Scientist: The target is a GAF domain-containing protein from Saccharopolyspora: MTTSRTSPAITRLSELLRRVPRADMAVLGTTAPVAAVLAHTDERARALEAEQLLLGRGPSVEVAASQRAVLADLHEIRTYWTDFARRARELRLHSLLIVPLEPAFPSGALSLYAHRSRAFDEADEDVVRRNLHALARR

The starting antibody Fv, numbered sequentially along each chain, is: VH: QVQLVQSGAEVKKPGASVKVSCKAFGYTFTDYAIHWVRQAPGQGLEWVGWIKPFLGLTNYAQKFQGRVTMTRDTSISTAYMELSRLRSDDTAVYYCARGVGETDDLDIWGQGTMVTVSS VL: DIQMTQSPSSVSASVGDRVTIACRASESIKSKLNWYQQRPGKAPQLLIYAANKLQSGVPSRFSGSGSGTDFTLTINSLQPEDFATYYCQQSGGLTVTFGGGTKLEIK

Modelled complex:
Amino acid sequence: MTTSRTSPAITRLSELLRRVPRADMAVLGTTAPVAAVLAHTDERARALEAEQLLLGRGPSVEVAASQRAVLADLHEIRTYWTDFARRARELRLHSLLIVPLEPAFPSGALSLYAHRSRAFDEADEDVVRRNLHALARR
Amino acid sequence: QVQLVQSGAEVKKPGASVKVSCKAFGYTFTDYAIHWVRQAPGQGLEWVGWIKPFLGLTNYAQKFQGRVTMTRDTSISTAYMELSRLRSDDTAVYYCARGVGETDDLDIWGQGTMVTVSS
Amino acid sequence: DIQMTQSPSSVSASVGDRVTIACRASESIKSKLNWYQQRPGKAPQLLIYAANKLQSGVPSRFSGSGSGTDFTLTINSLQPEDFATYYCQQSGGLTVTFGGGTKLEIK
């Protein structure tokens, strides 16, 4: 395991994740100028983000476009994004909090996932939003 | 049994607004998107946008950005489309339709609401 | 937005004929294409979803094929009730786009 070569973006994402203790994993993605996963804390979150970017469909893609957050349990939104929901269920992820990045990075989204249902609330969303600046600069 | 029932025809003057309703029956309203699609007389189908009722998320066709607002009242399983600053080329039948699955197939359609814009 | 080109814009045919209608997307939409039938004065009805899957209650004389950018609706052995307008619709991106329609008229 390398230590001194960890990307600053991954380090900053991991620090943000510690401020949301009910989150199990996080991923940062963008749809423009080129669709890409920018950082992740877990391969499962990276895969879920990459699949949405490949399809051009999914809650993180829609959050990036609309600039409106999604705070939900998987079962509440599964019929909106059937490919995403099937894959998330296979990964045993049951709660999501997805927030748009600030105007400086308007095509980006930060996605937090949890194994447990009802893991997130508006207070968690507030914590994430207050800390987005550190992520968007990368 | 599953059906979408829309509000009645409207006649409006240019510059006015119209709000069309779409009430869902026979399924869990918040589980599916509601799309709005219009058709001018003798013309093809034109997508206006969708709403995802659980979260109130919306997406509008670029042509309608700034003039359309889609809302819902989950307590009565009803979606609404409001189109403002009407002009004569907004004359059309406005349909609501339920969006299903990964392909956004529109499997249940309302009966349509004729909106006529004339001076 | 993904543009949909539908051809022909109209076709005349007789009961019993086989008819094909084409739809082309401006970029790959994989299999995210749906087909609708609209009879005069009625709302559209879903015929085919995911390029080739028949909606419940739709007769087996209807079929869909294609993937990527090129798609076809085929009607085998036309019936009198099949004279209508047909639309394709893509859902490969964040927006929805319909083809211009194909009016199928009795010869």
């Amino acid at each position: 395991m390398t230590t001194s070569r960890t990307s600053p973006a991954i380090t900053r994402l991991s620090e943000l994740l510690r401020r949301v203790p009910r989150a199990d994993m996080a991923v940062l993605g963008t749809t423009a100028p080129v669709a890409a996963v920018l950082a992740h804390t877990d391969e499962r979150a990276r895969a879920l983000e990459a699949e949405q970017l490949l399809l051009g469909r999914g809650p993180s893609v829609e959050v990036a476009a609309s600039q409106r957050a999604v705070l939900a349990d998987l079962h509440e939104i599964r019929t909106y994004w059937t490919d995403f929901a099937r894959r998330a269920r296979e990964l045993r992820l049951h709660s999501l909090l997805i927030v748009p990045l600030e105007p400086a990075f308007p095509s980006g989204a930060l996605s937090l996932y949890a194994h447990r249902s009802r893991a997130f609330d508006e207070a968690d969303e507030d914590v994430v939003r207050r800390n987005l600046h550190a992520l968007a600069r990368r | 049994q599953v059906q979408l029932v829309q509000s009645g025809a409207e006649v409006k003057k240019p510059g006015a607004s119209v709000k069309v309703s779409c009430k869902a029956f026979g399924y869990t309203f918040t589980d599916y998107a509601i799309h709005w699609v219009r058709q001018a007389p003798g013309q093809g189908l034109e997508w206006v946008g969708w709403i995802k009722p659980f979260l109130g998320l919306t997406n509008y066709a670029q042509k309608f950005q700034g003039r359309v607002t889609m809302t819902r009242d989950t307590s009565i399983s009803t979606a609404y489309m409001e189109l403002s600053r009407l002009r004569s080329d907004d004359t059309a039948v406005y349909y609501c339709a339920r969006g299903v699955g990964e392909t956004d197939d529109l499997d249940i359609w309302g009966q349509g609401t004729m909106v006529t814009v004339s001076s | 937005d993904i543009q949909m080109t539908q051809s022909p814009s109209s076709v005349s045919a007789s009961v019993g004929d086989r008819v094909t209608i084409a739809c082309r997307a401006s970029e790959s939409i994989k299999s995210k294409l749906n087909w609708y039938q609209q009879r005069p004065g009625k709302a559209p009805q879903l015929l085919i979803y995911a390029a080739n899957k028949l909606q419940s209650g739709v007769p087996s004389r209807f079929s869909g094929s294609g993937s990527g950018t090129d798609f076809t609706l085929t009607i085998n052995s036309l019936q009198p009730e099949d004279f209508a307008t047909y639309y394709c619709q893509q859902s490969g991106g964040l927006t929805v786009t319909f083809g211009g329609g194909t009016k199928l008229e009795i010869k």

Colleague: All structures and binding outcomes here are computed rather than measured.

Scientist: Would heavy L55F be a step backward for this binder?

Colleague: No, it is predicted to be a large step forward, and it becomes the reference. In CDR-H2, leucine rests against target V70. Phenylalanine also reaches target A72, I77, Y80 and W81, and adds a backbone hydrogen bond to R68. The ring probably covers a hydrophobic patch that leucine leaves partly bare.

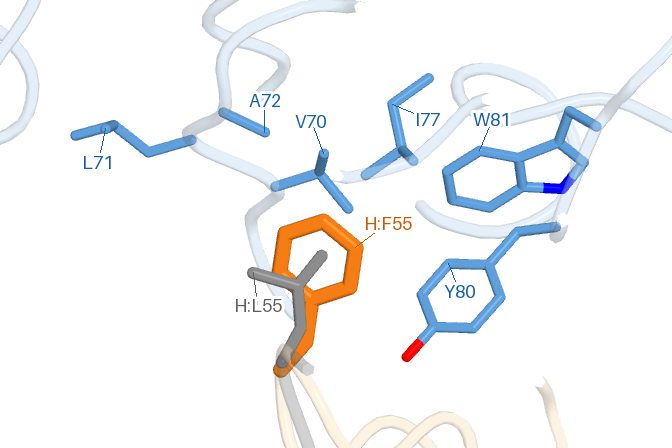
Heavy L55F, with the old side chain gray, the new one orange, and target residues including V70, I77 and W81 blue. Dashes in these pictures mark polar contacts in a single prediction; some don't hold up in repeat predictions, and the text doesn't count them.

Scientist: True or false: heavy E102F/light G93Y would outperform the reference.

Colleague: False, it is expected to underperform badly. In CDR-H3, heavy E102 hydrogen-bonds to the backbone of target T82, D83 and F84, while light G93 in CDR-L3 makes a backbone hydrogen bond to target R57. Phenylalanine cannot supply glutamate's side-chain bonds, but this candidate has no reliable placement, and either change could be responsible.

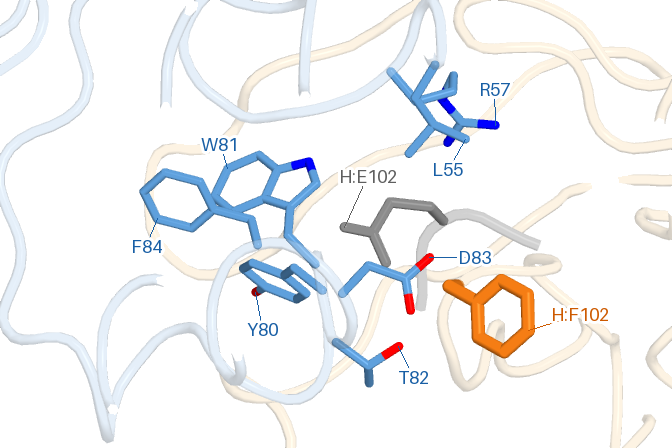
Heavy E102F laid onto the earlier pose, near target T82, D83 and F84.

Scientist: Does heavy G101E leave binding unchanged?

Colleague: No, predicted binding falls sharply. This CDR-H3 glycine bonds backbone to backbone with target T79. Glutamate instead meets target Y80 and W81 and hydrogen-bonds to T82, while heavy Y32 and P53 lose their contacts. Making room for a side chain may displace the neighbouring loops.

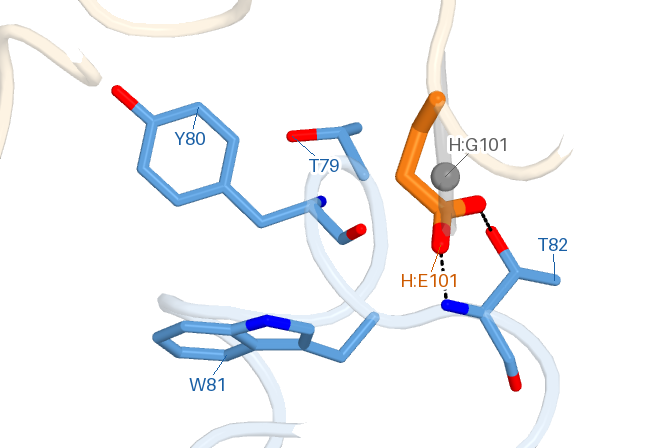
Heavy G101E beside target T79, Y80, W81 and T82.

Scientist: What's the binding outcome of heavy F54W/G101W?

Colleague: A large predicted reduction. Heavy F54 in CDR-H2 lies against target E76 and Y80, and heavy G101 sits at the backbone of target T79. Two tryptophans may crowd this surface, though no dependable complex emerges to show it.

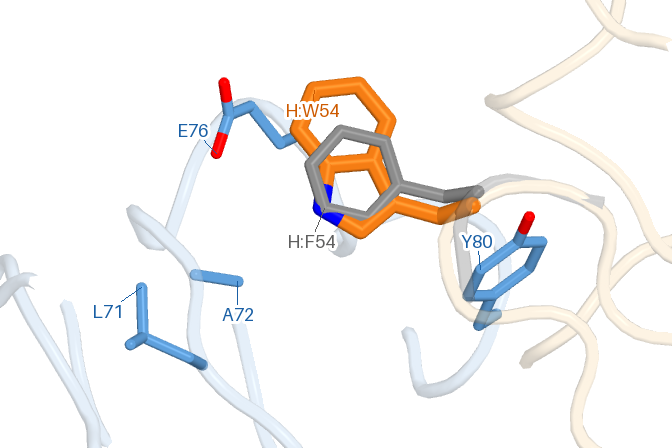
Heavy F54W overlaid on the earlier pose, near target E76 and Y80.

Scientist: Would heavy K52W/F54M be a step backward?

Colleague: Yes, modelled binding worsens greatly. Heavy K52 in CDR-H2 forms a salt bridge with target E62 and leans on Y80 and W81. Tryptophan cannot keep that charge pair, but the candidate's placement is uncertain, and losing the heavy F54 ring beside target Y80 could also matter.

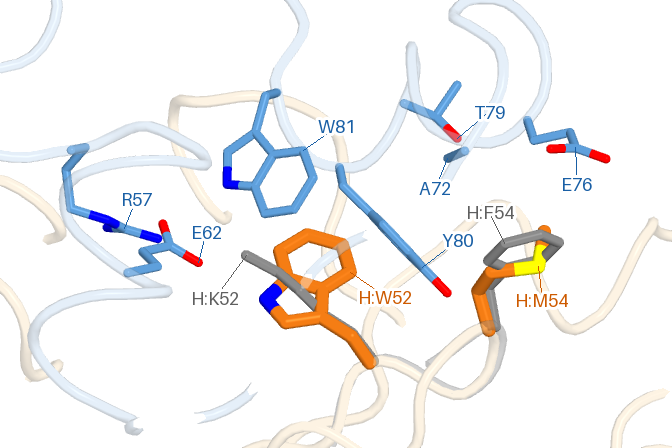
Heavy K52W/F54M laid onto the earlier pose, near target E62, E76 and Y80.

Scientist: True or false: heavy F54L would outperform the reference.

Colleague: True, it is predicted to bind better, and it joins heavy F55 in the reference. Leucine keeps the contacts with target E76 and Y80 and the backbone hydrogen bond to Y80. A ring seems unnecessary here, although the unchanged contacts don't explain the gain.

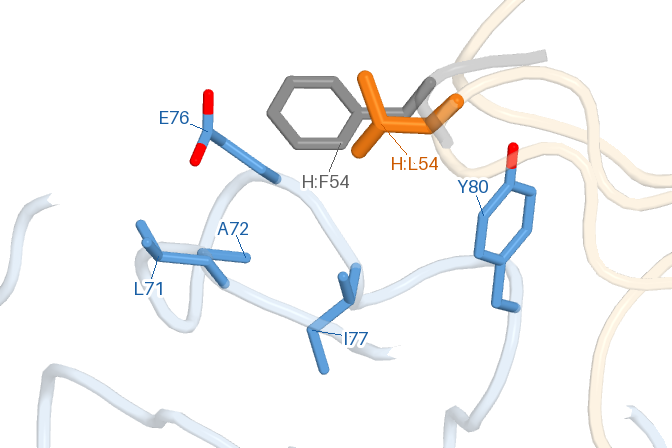
Heavy F54L beside target E76, I77 and Y80.

Scientist: Does heavy E102D leave binding unchanged?

Colleague: Yes, essentially unchanged in the prediction, so the reference keeps glutamate. The shorter aspartate loses the bond to target F84 but still reaches the backbone of T82 and D83. Either carboxylate apparently serves, despite the nearby negative charge of target D83.

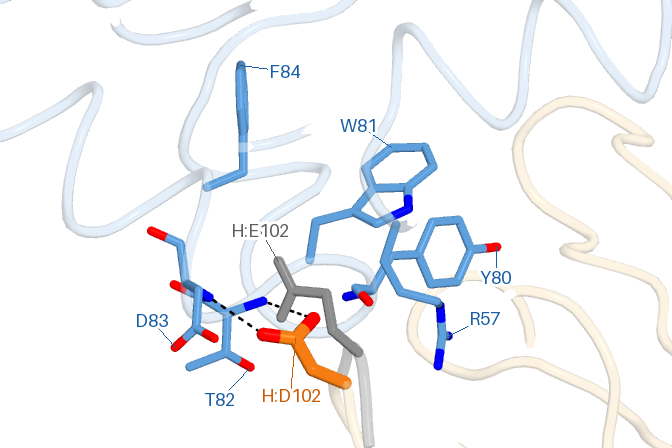
Heavy E102D beside target T82, D83 and F84.

Scientist: What's the binding outcome of heavy L57F?

Colleague: No meaningful shift is predicted, and leucine stays. From CDR-H2 it touches target S66, R68, V70 and W81, whereas phenylalanine touches R68 and A69. Heavy W50 loses its contact with target E62, while light S91 gains a backbone hydrogen bond to target R57. The exchanges may roughly cancel.

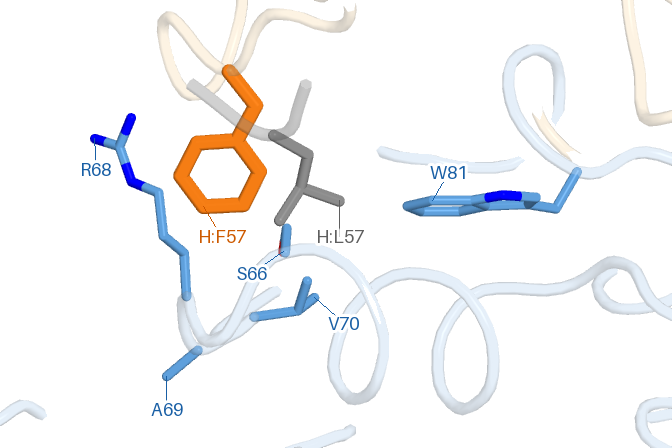
Heavy L57F beside target S66, R68, A69 and V70.

Scientist: Would heavy L54D set this binder back?

Colleague: Yes, computed binding is far worse, with no trustworthy arrangement of the complex. Leucine lies against target E76 and Y80. Aspartate would offer the tyrosine less nonpolar surface and probably repel the glutamate.

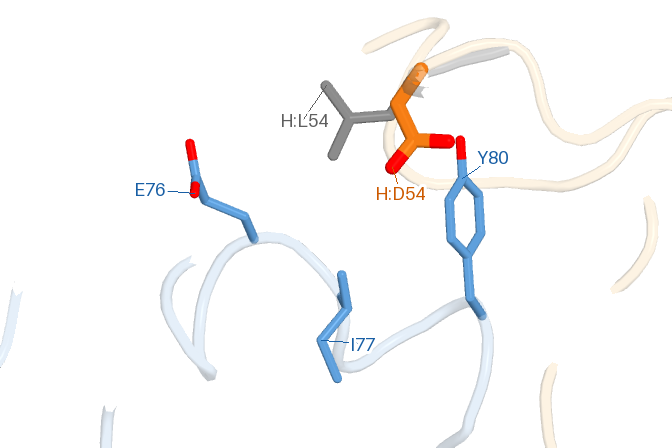
Heavy L54D overlaid on the earlier pose, near target E76, I77 and Y80.

Scientist: True or false: heavy E102Q would beat the reference.

Colleague: False, it is expected to underperform. Glutamine still bonds to the backbone of target T82 and D83 but misses F84, and heavy Y32, K52 and P53 lose contacts. Aspartate misses that same bond without penalty, so charge is the likelier explanation: a carboxylate generally accepts hydrogen bonds more strongly than an amide.

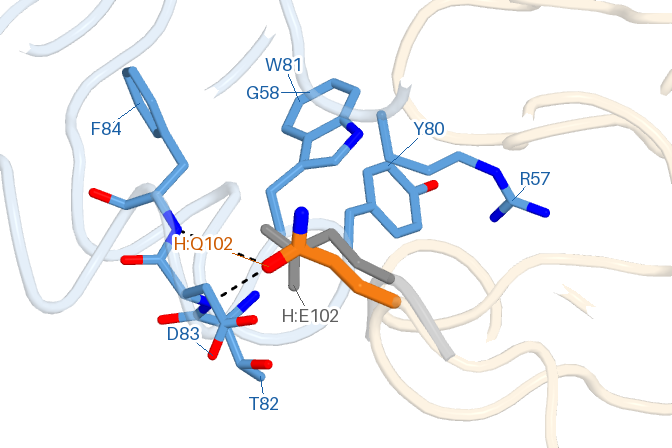
Heavy E102Q beside target R57, T82, D83 and F84.

Scientist: Does heavy L54K/light G92K leave binding unchanged?

Colleague: No, predicted binding goes up, and both changes enter the reference. Heavy K54 keeps leucine's contacts with target E76 and Y80. Its charge may suit that glutamate, though no salt bridge appears. In CDR-L3, light G92 only grazes target L55, and its replacement finds no lasting partner. Elsewhere, heavy L57 gains target E62 and V63, while heavy G101 loses its bond to target T79. Neither lysine can be credited alone.

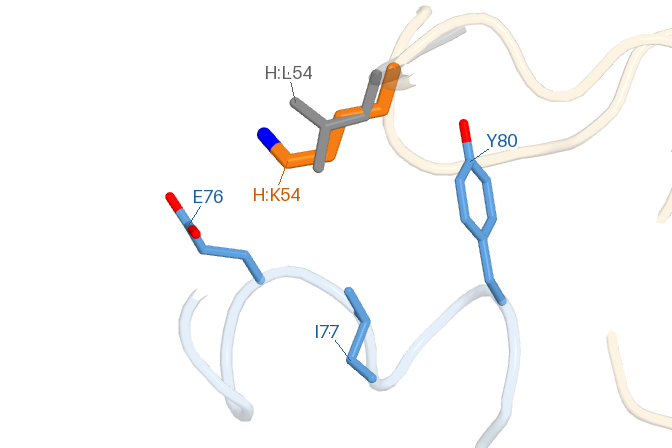
Heavy L54K beside target E76, I77 and Y80.

Scientist: What's the binding outcome of heavy K52Y?

Colleague: A steep reduction in modelled binding. Tyrosine settles against target Y80 and W81 and removes a positive charge near R57, but it gives up the salt bridge to E62. That bridge appears to be worth more than the aromatic contact.

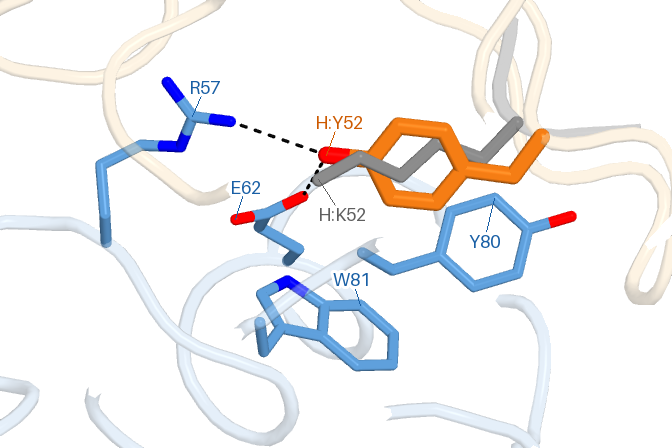
Heavy K52Y among target R57, E62, Y80 and W81.

Scientist: Would heavy F55P/L57F be a step backward?

Colleague: Yes, a large one is predicted, and the binder's position is uncertain. In the reference, both residues contact target V70 and W81. Proline removes the ring from that patch and constrains the loop. Heavy L57F alone is neutral in an earlier reference, which casts suspicion on proline without isolating it.

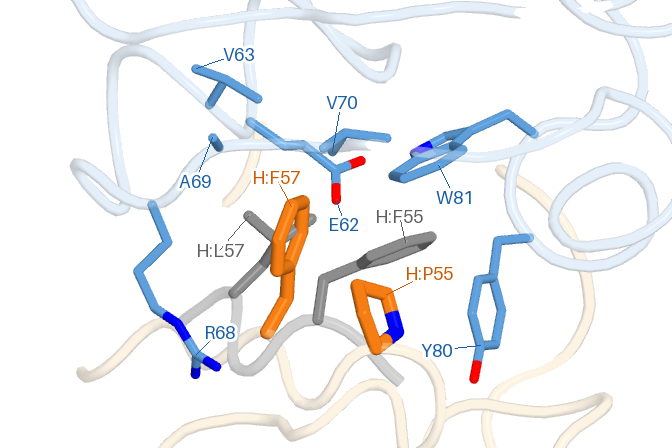
Heavy F55P/L57F near target R68, V70, Y80 and W81.

Scientist: True or false: heavy Y32L/K52W would outperform the reference.

Colleague: False, it is expected to fall far short. Heavy Y32 in CDR-H1 only brushes target T79 and Y80, whereas heavy K52 holds the bridge to target E62. Losing that bridge is a plausible cause, but the changes come together and yield no convincing complex.

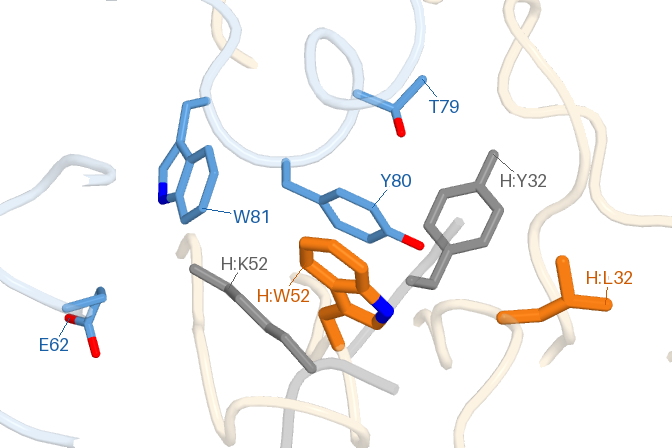
Heavy Y32L/K52W near target E62, T79 and Y80.

Scientist: Does heavy K54F leave binding unchanged?

Colleague: No, computed binding goes down. Phenylalanine makes the same contacts with target E76 and Y80, but heavy L57 loses target E62, and heavy E102 loses its bond to target T82. With light K92 held constant, lysine is favored over phenylalanine, perhaps through its charge or these indirect shifts.

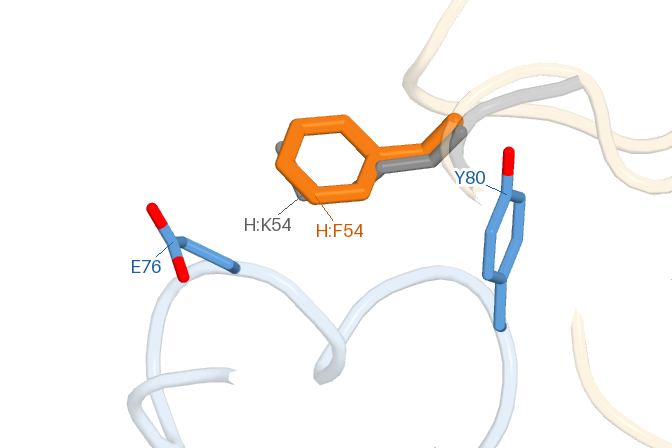
Heavy K54F beside target E76 and Y80.

Scientist: What's the binding outcome of heavy G101E/E102A?

Colleague: A large predicted reduction. Where glycine makes only glancing contact, heavy E101 forms a salt bridge with target R57, meets Y80 and W81, and hydrogen-bonds to T82. Heavy A102, however, loses the bonds to the backbone of target T82 and D83. Moving the acid one place along seems a poor substitute, and heavy G101E is unfavorable even alone.

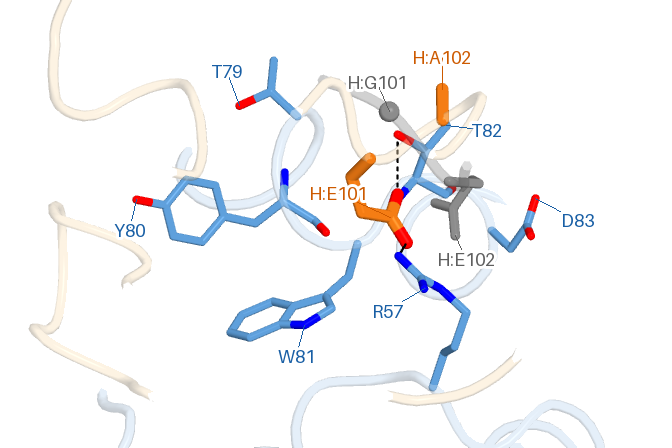
Heavy G101E/E102A near target R57, T82 and D83.

Scientist: Would heavy K52F be a step backward?

Colleague: Yes, modelled binding worsens severely. Like tyrosine, phenylalanine meets target Y80 and W81 but cannot pair with E62. Heavy T30 and K54 also lose backbone hydrogen bonds to target Y80, as heavy D31 does to target T79. This again suggests that a ring cannot replace the charge.

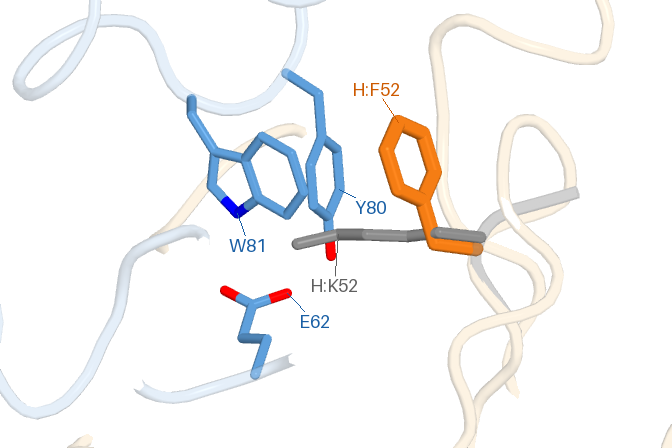
Heavy K52F beside target E62, Y80 and W81.

Scientist: Which candidate is best overall?

Colleague: The one carrying heavy F54K/L55F and light G92K relative to the start. It is predicted to bind far better than the starting design, with a confidently modelled interface. Its sequence is: VH: QVQLVQSGAEVKKPGASVKVSCKAFGYTFTDYAIHWVRQAPGQGLEWVGWIKPKFGLTNYAQKFQGRVTMTRDTSISTAYMELSRLRSDDTAVYYCARGVGETDDLDIWGQGTMVTVSS VL: DIQMTQSPSSVSASVGDRVTIACRASESIKSKLNWYQQRPGKAPQLLIYAANKLQSGVPSRFSGSGSGTDFTLTINSLQPEDFATYYCQQSKGLTVTFGGGTKLEIK

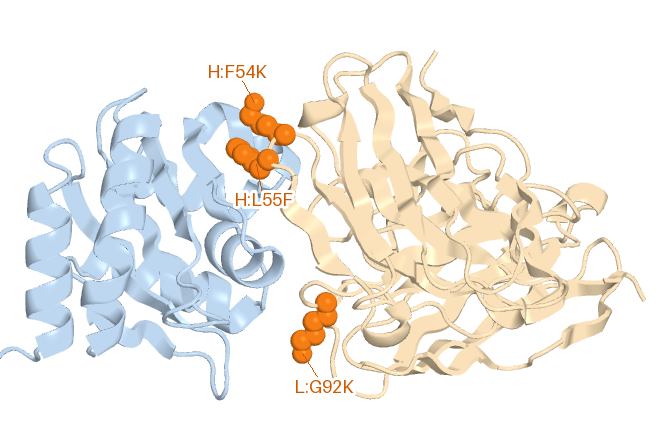
The whole final complex, with the target pale blue, the binder pale orange and side chains that differ from the start as orange spheres.

Scientist: So what does this target want from a binder?

Colleague: In CDR-H2, the predictions favor phenylalanine at heavy 55 to cover target V70, A72, I77, Y80 and W81, and lysine at heavy 52 to pair with target E62. At heavy 54, beside target E76, they prefer lysine or leucine to phenylalanine, while heavy 57 accepts leucine or phenylalanine. In CDR-H3, they favor glycine at heavy 101 and an acid at heavy 102 to engage the backbone of target T82 and D83. The best model also retains the salt bridge from heavy D104 to target R57, though no candidate tests it, and the contribution of light K92 remains unresolved.

The predictions argue against aromatic residues at heavy 52, aspartate at heavy 54, glutamate at heavy 101, a neutral side chain at heavy 102 and, less certainly, proline at heavy 55. Added bulk is favored where it extends a hydrophobic contact, but not where it costs the salt bridge to target E62.